# Mutating a nanobody against ClpS

The target is the bacterial ATP-dependent Clp protease adapter protein ClpS: MSKEQTGRESGIGLAERKHLSPPRKYGVFLLNDDYTTMDFVVGVLTEIFLLAEEKAHAIMLLVHHEGKGLCGVYSRDVAQSKQQKVLDRARQEGHPLQCILEEM

The starting nanobody, numbered sequentially along its chain: EVQLVESGGGLVQPGGSLRLSCAASGFFFRFSWMHWVRQAPGKGLEWIGRIDPDGDTDYAPSLKSLVTISRDNSKNTLYLQMNSLRAEDTATYYCVREIFRLRGPNSYHWGQGTTVTVSS

In silico complex, binder last:
Amino acid sequence: MSKEQTGRESGIGLAERKHLSPPRKYGVFLLNDDYTTMDFVVGVLTEIFLLAEEKAHAIMLLVHHEGKGLCGVYSRDVAQSKQQKVLDRARQEGHPLQCILEEM
Amino acid sequence: EVQLVESGGGLVQPGGSLRLSCAASGFFFRFSWMHWVRQAPGKGLEWIGRIDPDGDTDYAPSLKSLVTISRDNSKNTLYLQMNSLRAEDTATYYCVREIFRLRGPNSYHWGQGTTVTVSS
């Protein structure tokens, strides 16, 4: 008598639960460009990401010097919401600022 | 909206002293590079000097011993102290903010100016 018949019902269910992963986190990044003002970037970081002015300025300098800067790490839905707020604000004020998500 | 409002101009006698103020709003003054520029009647623009966010200054050589630029980041205010004033210091004085882009060339935002007249 094969053990496959008795293990099929319980073994498959247990294996599926063992592969559950915690929710993914996403970093929200601002990218460098030729036209966006440094003050606009600091404004985005303070108003949308609620960062202190000194930290916001430091991240703006990373965008300037390194090509991108991390604004924060969030769940997927929150990261997408933050990204959309940045893009909407940038286009409303005439800035080409790019904002991307990266899985962390 | 960015605003730069100069004040403290007026009539002053030769040999006097005067402090001009520039009230700033609508940007992060603490991180700004600021300039003073003047224009005497019928003359071109003359750069006076600049101050960086940390308070480091640079002046036109001809004015270095006569002027002092300072800032008060808690009040978002830029100052120009002028001493030993002469008739040639009669001018409109402008507060100027340097605007930095992430990579592109800088631009400048000018205040409306305040007029100083040095006359007996």
């Amino acid at each position: 008598m094969s053990k496959e018949q008795t293990g099929r019902e319980s073994g498959i269910g247990l294996a599926e639960r063992k592969h559950l992963s915690p929710p993914r986190k996403y970093g929200v990044f601002l990218l460098n460009d030729d036209y966006t003002t440094m003050d606009f970037v600091v404004g985005v970081l303070t108003e949308i990401f609620l960062l202190a002015e000194e930290k916001a300025h430091a991240i703006m300098l990373l965008v300037h010097h390194e090509g991108k800067g991390l604004c924060g790490v969030y769940s997927r839905d929150v990261a997408q919401s933050k990204q959309q707020k940045v893009l909407d604000r940038a286009r409303q004020e005439g800035h080409p600022l790019q904002c991307i998500l990266e899985e962390m | 909206e960015v605003q730069l409002v100069e004040s403290g101009g007026g009539l002053v006698q030769p040999g006097g002293s005067l402090r001009l103020s520039c009230a700033a709003s609508g940007f992060f003054f603490r991180f700004s590079w600021m300039h003073w520029v003047r224009q005497a009647p019928g003359k071109g623009l003359e750069w006076i000097g600049r101050i960086d966010p940390d308070g480091d200054t640079d002046y036109a050589p001809s004015l270095k011993s006569l002027v002092t630029i300072s800032r008060d980041n808690s009040k978002n205010t830029l100052y120009l102290q002028m001493n030993s004033l002469r008739a040639e210091d009669t001018a409109t004085y402008y507060c100027v903010r340097e605007i930095f882009r992430l990579r592109g060339p800088n631009s400048y935002h000018w205040g409306q100016g305040t007029t100083v007249t040095v006359s007996s």

All structures and binding outcomes here are computed rather than measured.

## Variant 1

What does L102Q, in the binder's CDR3, do to the starting design?

Prediction: It is predicted to impair binding severely. Leu102 lies against target Asn32, Asp33, Thr36, Val41, Val63 and His64, with backbone hydrogen bonds to Thr36 and His64. Glutamine yields no reliable binding pose, perhaps because its polar amide suits the valine-lined pocket poorly.

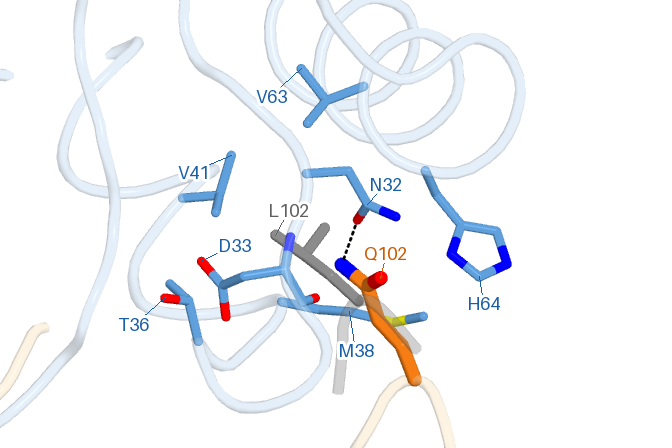
L102Q, with the old side chain gray, the new one orange, and target residues including Val41, Val63 and His64 blue. In every panel, a dashed line is a polar contact in that particular model; only those that persist from model to model count as bonds in the text.

## Variant 2

How does the neighboring CDR3 mutation R101I fare?

Prediction: Binding is predicted to be greatly impaired. Arg101 rests on target Tyr35 and hydrogen-bonds to its backbone. Isoleucine's side chain cannot form that bond, though the complex is too uncertain to establish this as the cause.

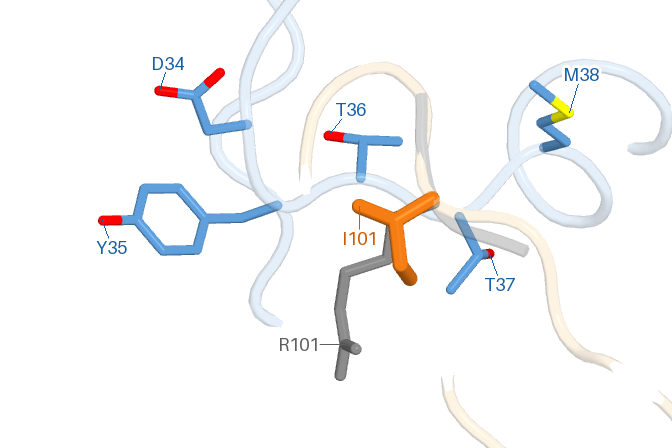
R101I beside target Asp34 through Met38.

## Variant 3

What about an unbranched side chain there, with R101M?

Prediction: This too is predicted to impair binding greatly. Methionine is flexible like arginine but uncharged, and no dependable pose emerges. Isoleucine's branching alone therefore seems unlikely to explain the previous result.

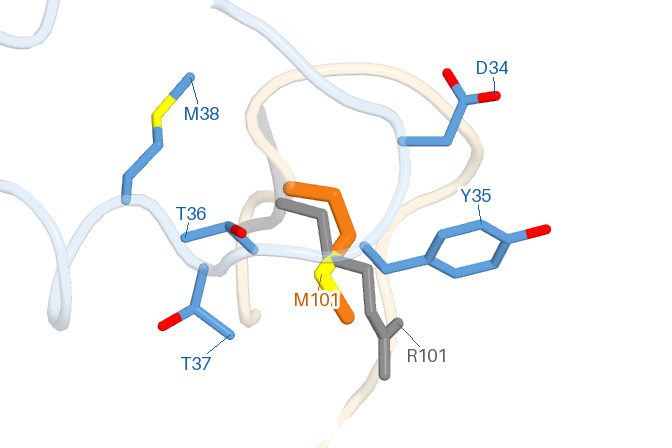
R101M with target Tyr35 and its neighbors.

## Variant 4

What follows from combining S32A in CDR1 with E98Q, R101A and N106S in CDR3?

Prediction: Together they are predicted to improve binding, and all four enter the running best. Ala101 still touches target Tyr35 without arginine's hydrogen bond, so that bond is dispensable in this combination. The other three positions make no persistent target contact before or after. The contacts do not explain the gain, and no single mutation can be credited.

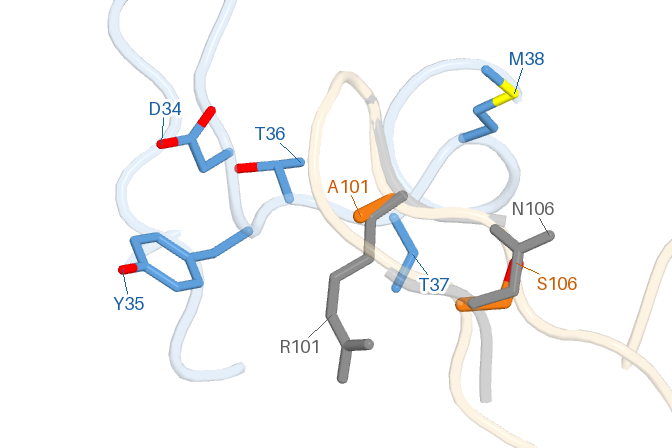
R101A and N106S, with target Asp34 through Met38.

## Variant 5

What does adding a hydroxyl through F31Y do in CDR1?

Prediction: It is predicted to impair binding sharply. Phe31 lies against target Glu53, Glu54 and His57, whereas tyrosine keeps only Glu53 and His57. The hydroxyl may be hard to accommodate along this helix.

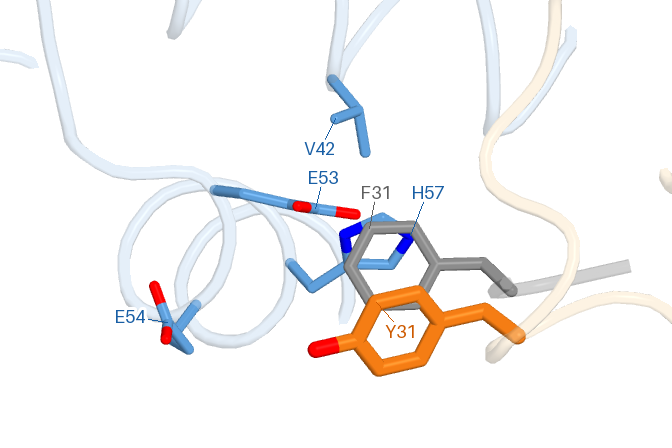
F31Y near target Glu53, Glu54 and His57.

## Variant 6

How does CDR1 respond to F28L?

Prediction: The mutation is predicted to impair binding. Phe28 spans target Val42, Gly43 and Glu53, but leucine reaches only Glu53. A broad ring probably covers this helical surface better.

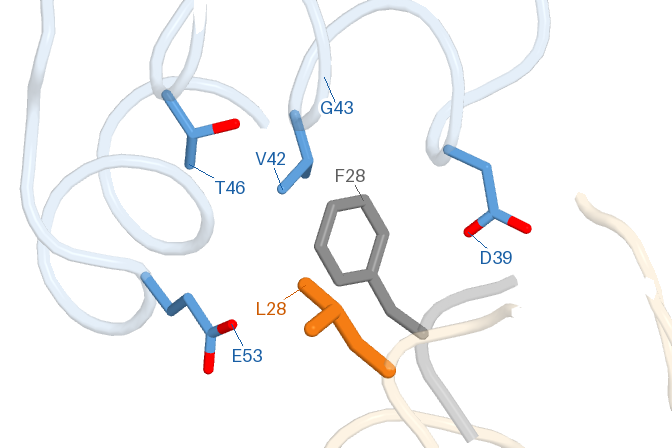
F28L near target Val42, Gly43 and Glu53.

## Variant 7

And F28V at the same position?

Prediction: Valine is predicted to impair binding severely, leaving the nanobody without a credible placement. It is shorter than leucine, which supports the inference that this position needs reach as well as hydrophobicity.

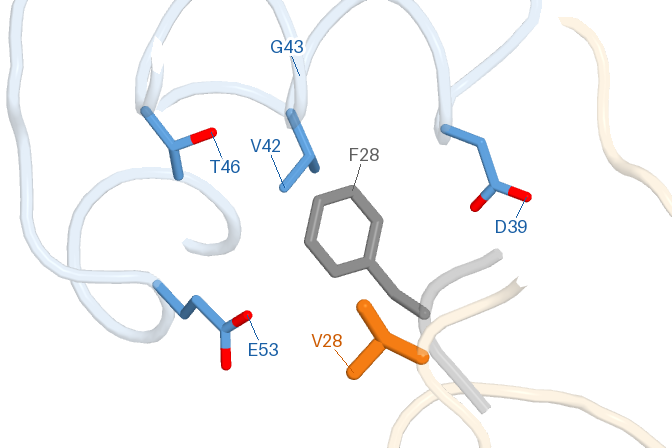
F28V with target Asp39, Val42, Gly43, Thr46 and Glu53.

## Variant 8

What happens with G104S in CDR3?

Prediction: Binding is predicted to be strongly impaired. Gly104 shares a backbone hydrogen bond with target Asp34, while the serine variant has no reliable pose. The loop may need glycine's small size or its access to unusual backbone angles.

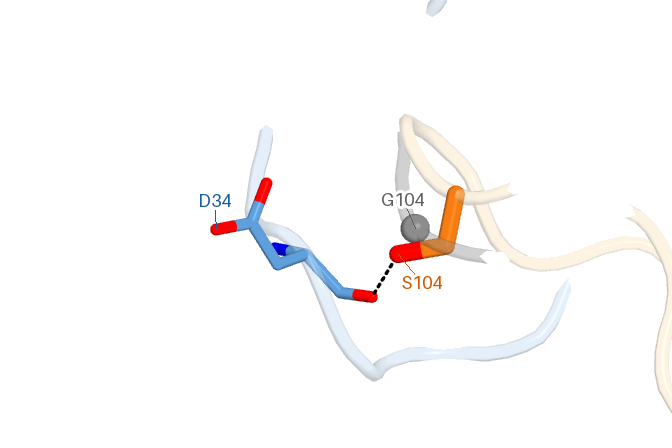
G104S beside target Asp34.

## Variant 9

What is the effect of an aromatic ring in CDR3, through L102Y?

Prediction: Tyrosine is predicted to impair binding greatly. Leucine's fit against target Val41 and Val63 gives way to an uncertain complex. The ring may be too bulky for the pocket, or its hydroxyl too polar.

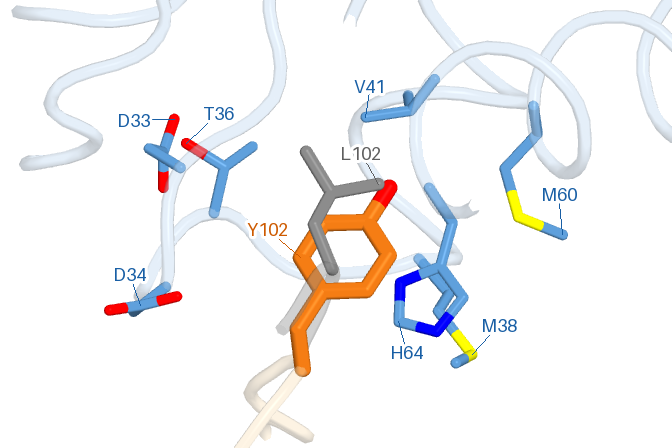
L102Y among target Met38, Val41, Met60 and His64.

## Variant 10

How do F28L and F31L in CDR1 combine with R97Q and R103E in CDR3?

Prediction: The set is predicted to impair binding severely, and no convincing pose remains. It removes both rings and the arginines that form salt bridges to target Asp39 and Asp34. Binder Glu103 might also be repelled by target Asp33 and Asp34, but these effects cannot be separated.

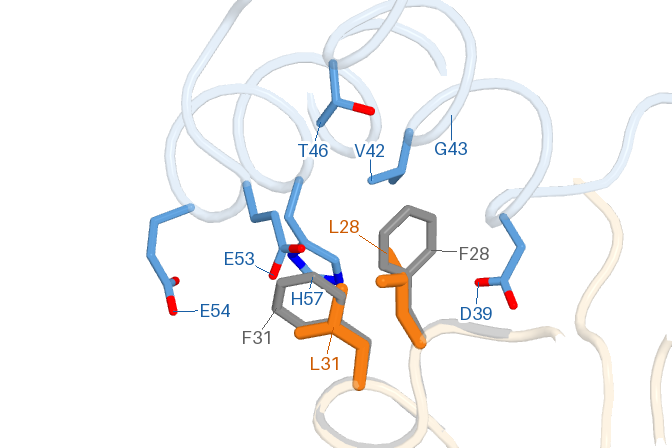
F31L and F28L laid onto the earlier pose, near target Val42, Glu53 and His57.

## Variant 11

What comes of R97Y, I99Q, R103Y and G104R, all in CDR3?

Prediction: They are predicted to impair binding heavily, leaving its geometry unresolved. Both salt-bridging arginines go again, along with Ile99, which touches target Thr37, and Gly104. Lost charge pairing and a distorted loop are plausible contributors, although neither is isolated.

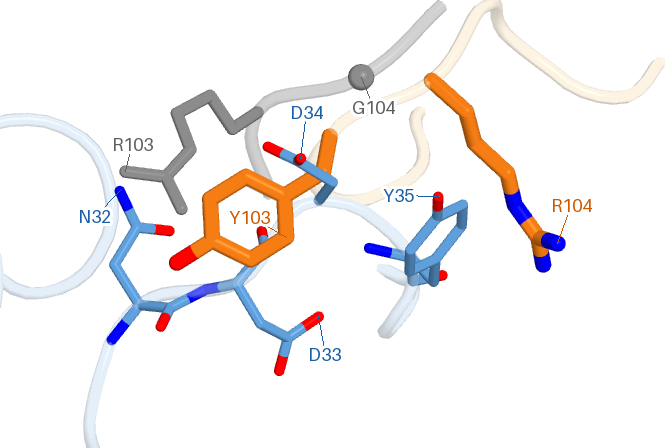
R103Y and G104R superimposed on the earlier pose, with target Asn32 through Tyr35.

## Variant 12

What does the charge reversal D58K do in CDR2?

Prediction: It is predicted to improve binding and joins the running best. Neither residue makes a lasting target contact, so contacts offer no explanation. A more positive binder may suit this acidic site through longer-range attraction.

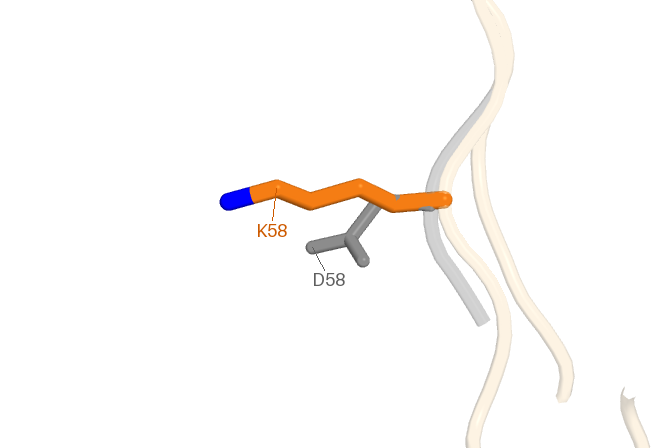
D58K, with no target residue close enough to draw.

## Variant 13

How does F31Q in CDR1 fare alongside A101N, R103Q and G104N in CDR3?

Prediction: Binding is predicted to be greatly impaired, with no trustworthy pose. Amides replace the ring against target His57, the alanine on target Tyr35, and the arginine and glycine that engage target Asp34. Any of these could contribute.

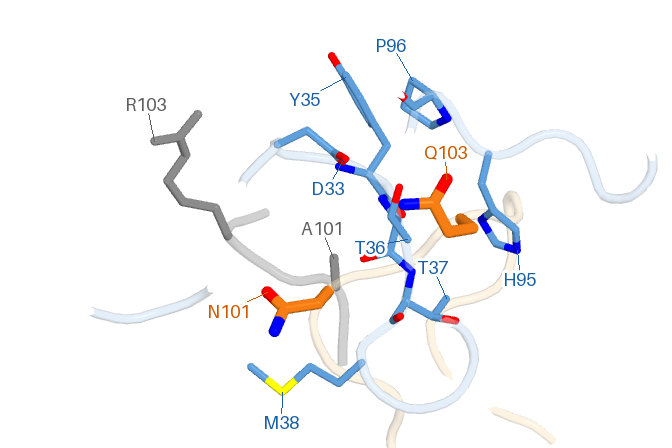
A101N and R103Q laid onto the earlier pose, with target Asp33, Tyr35 and Thr36.

## Variant 14

What happens when L102D places a carboxylate in CDR3?

Prediction: It is predicted to impair binding severely. Leucine's packing on target Val41 and Val63 again gives way to no dependable pose. Burying a charge there is probably costly, and all three replacements suggest a pocket suited to a medium-sized, nonpolar side chain.

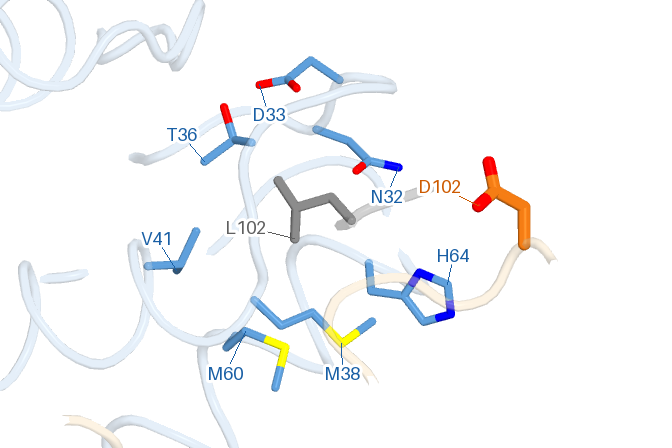
L102D overlaid on the earlier pose, among target Met38, Val41, Met60 and His64.

## Variant 15

How does CDR3 respond to A101P?

Prediction: Proline is predicted to impair binding. Where alanine rests on target Tyr35, proline only grazes Asp34 through Met38. Binder Phe28 trades target Val42 and Glu53 for Phe40 and Arg89, binder Phe31 loses target His57, and binder Arg30 gains a salt bridge to target Glu53. Proline's constrained backbone may shift how the whole nanobody sits.

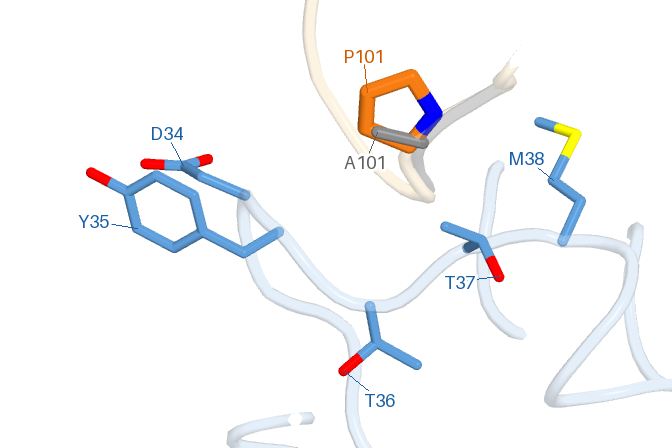
A101P alongside target Asp34 through Met38.

## Variant 16

What does F31I do in CDR1?

Prediction: This mutation is predicted to impair binding strongly. Without the ring against target Glu53, Glu54 and His57, the nanobody cannot be placed reliably. Taken with F31Y, this suggests a preference for a flat ring with no polar tip.

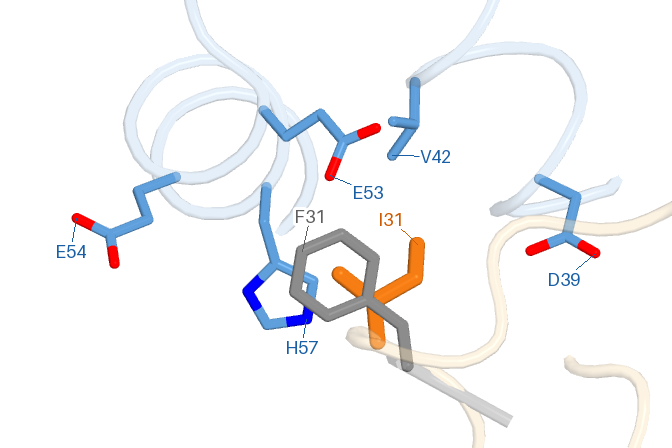
F31I near target Glu53, Glu54 and His57.

## Variant 17

What is the result of P105G in CDR3?

Prediction: Glycine is predicted to improve binding and is carried into the running best. Position 105 has no persistent target contact either way. Elsewhere, binder Phe28 gains a backbone hydrogen bond to target Asp39, and binder Arg103 meets target Asn32. Binder Leu102 loses target Asp33, and binder Gly104 loses its bond to target Asp34. Added flexibility may let the loop settle more favorably.

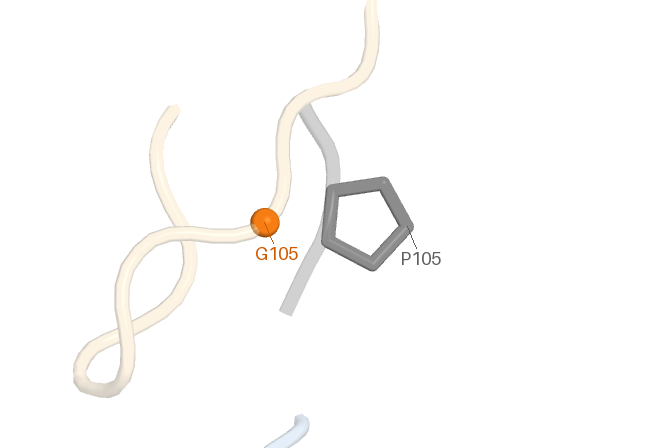
P105G, with no target residue near enough to show.

## Variant 18

How does A101F in CDR3 compare?

Prediction: Binding is predicted to be essentially unchanged, so the running best keeps alanine. Phenylalanine retains target Tyr35 and adds Thr37 without evident benefit. Bulk alone thus seems a poor explanation for the isoleucine and methionine results, although those arise in the starting background.

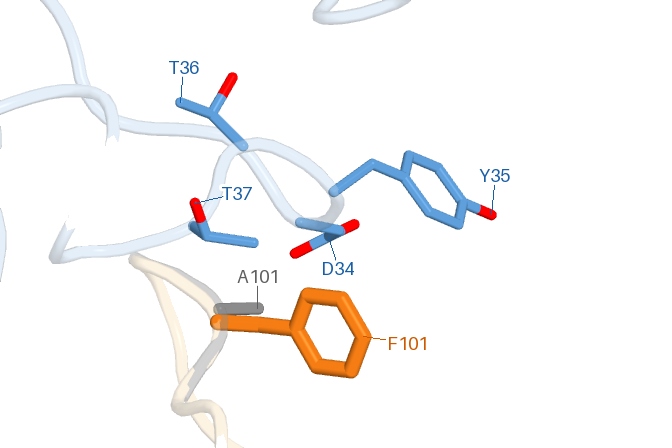
A101F beside target Tyr35 and Thr37.

## What ClpS wants from a binder

The best design carries S32A, D58K, E98Q, R101A, P105G and N106S: EVQLVESGGGLVQPGGSLRLSCAASGFFFRFAWMHWVRQAPGKGLEWIGRIDPDGDTKYAPSLKSLVTISRDNSKNTLYLQMNSLRAEDTATYYCVRQIFALRGGSSYHWGQGTTVTVSS

It is predicted to bind far better than the starting nanobody, with moderate confidence in the modelled interface.

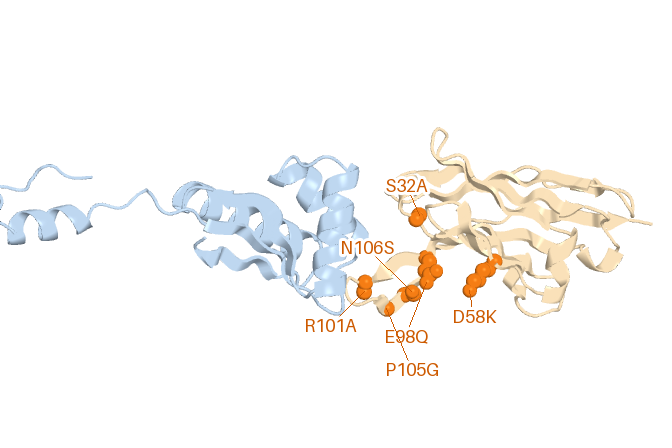
The final complex, with the target pale blue, the binder pale orange and side chains that differ from the start as orange spheres.

The predictions favor leucine at binder position 102, against target Val41, Met60 and Val63, while the surrounding CDR3 backbone hydrogen-bonds to target Asp33, Thr36, Met38 and His64. They also favor phenylalanines at binder positions 28 and 31 on the target's helices, and glycine at 104. Binder Arg97 and Arg103 pair with target Asp39 and Asp34 and appear worth keeping, though neither is mutated alone. Binder position 101 accepts alanine or phenylalanine but follows no simple size rule.

The predictions argue against polar or bulky replacements for the binder's Leu102, smaller side chains at 28, tyrosine or isoleucine at 31, and proline, isoleucine or methionine at 101. Both individually isolated gains in predicted binding lie outside the direct contacts: lysine at 58 and glycine at 105.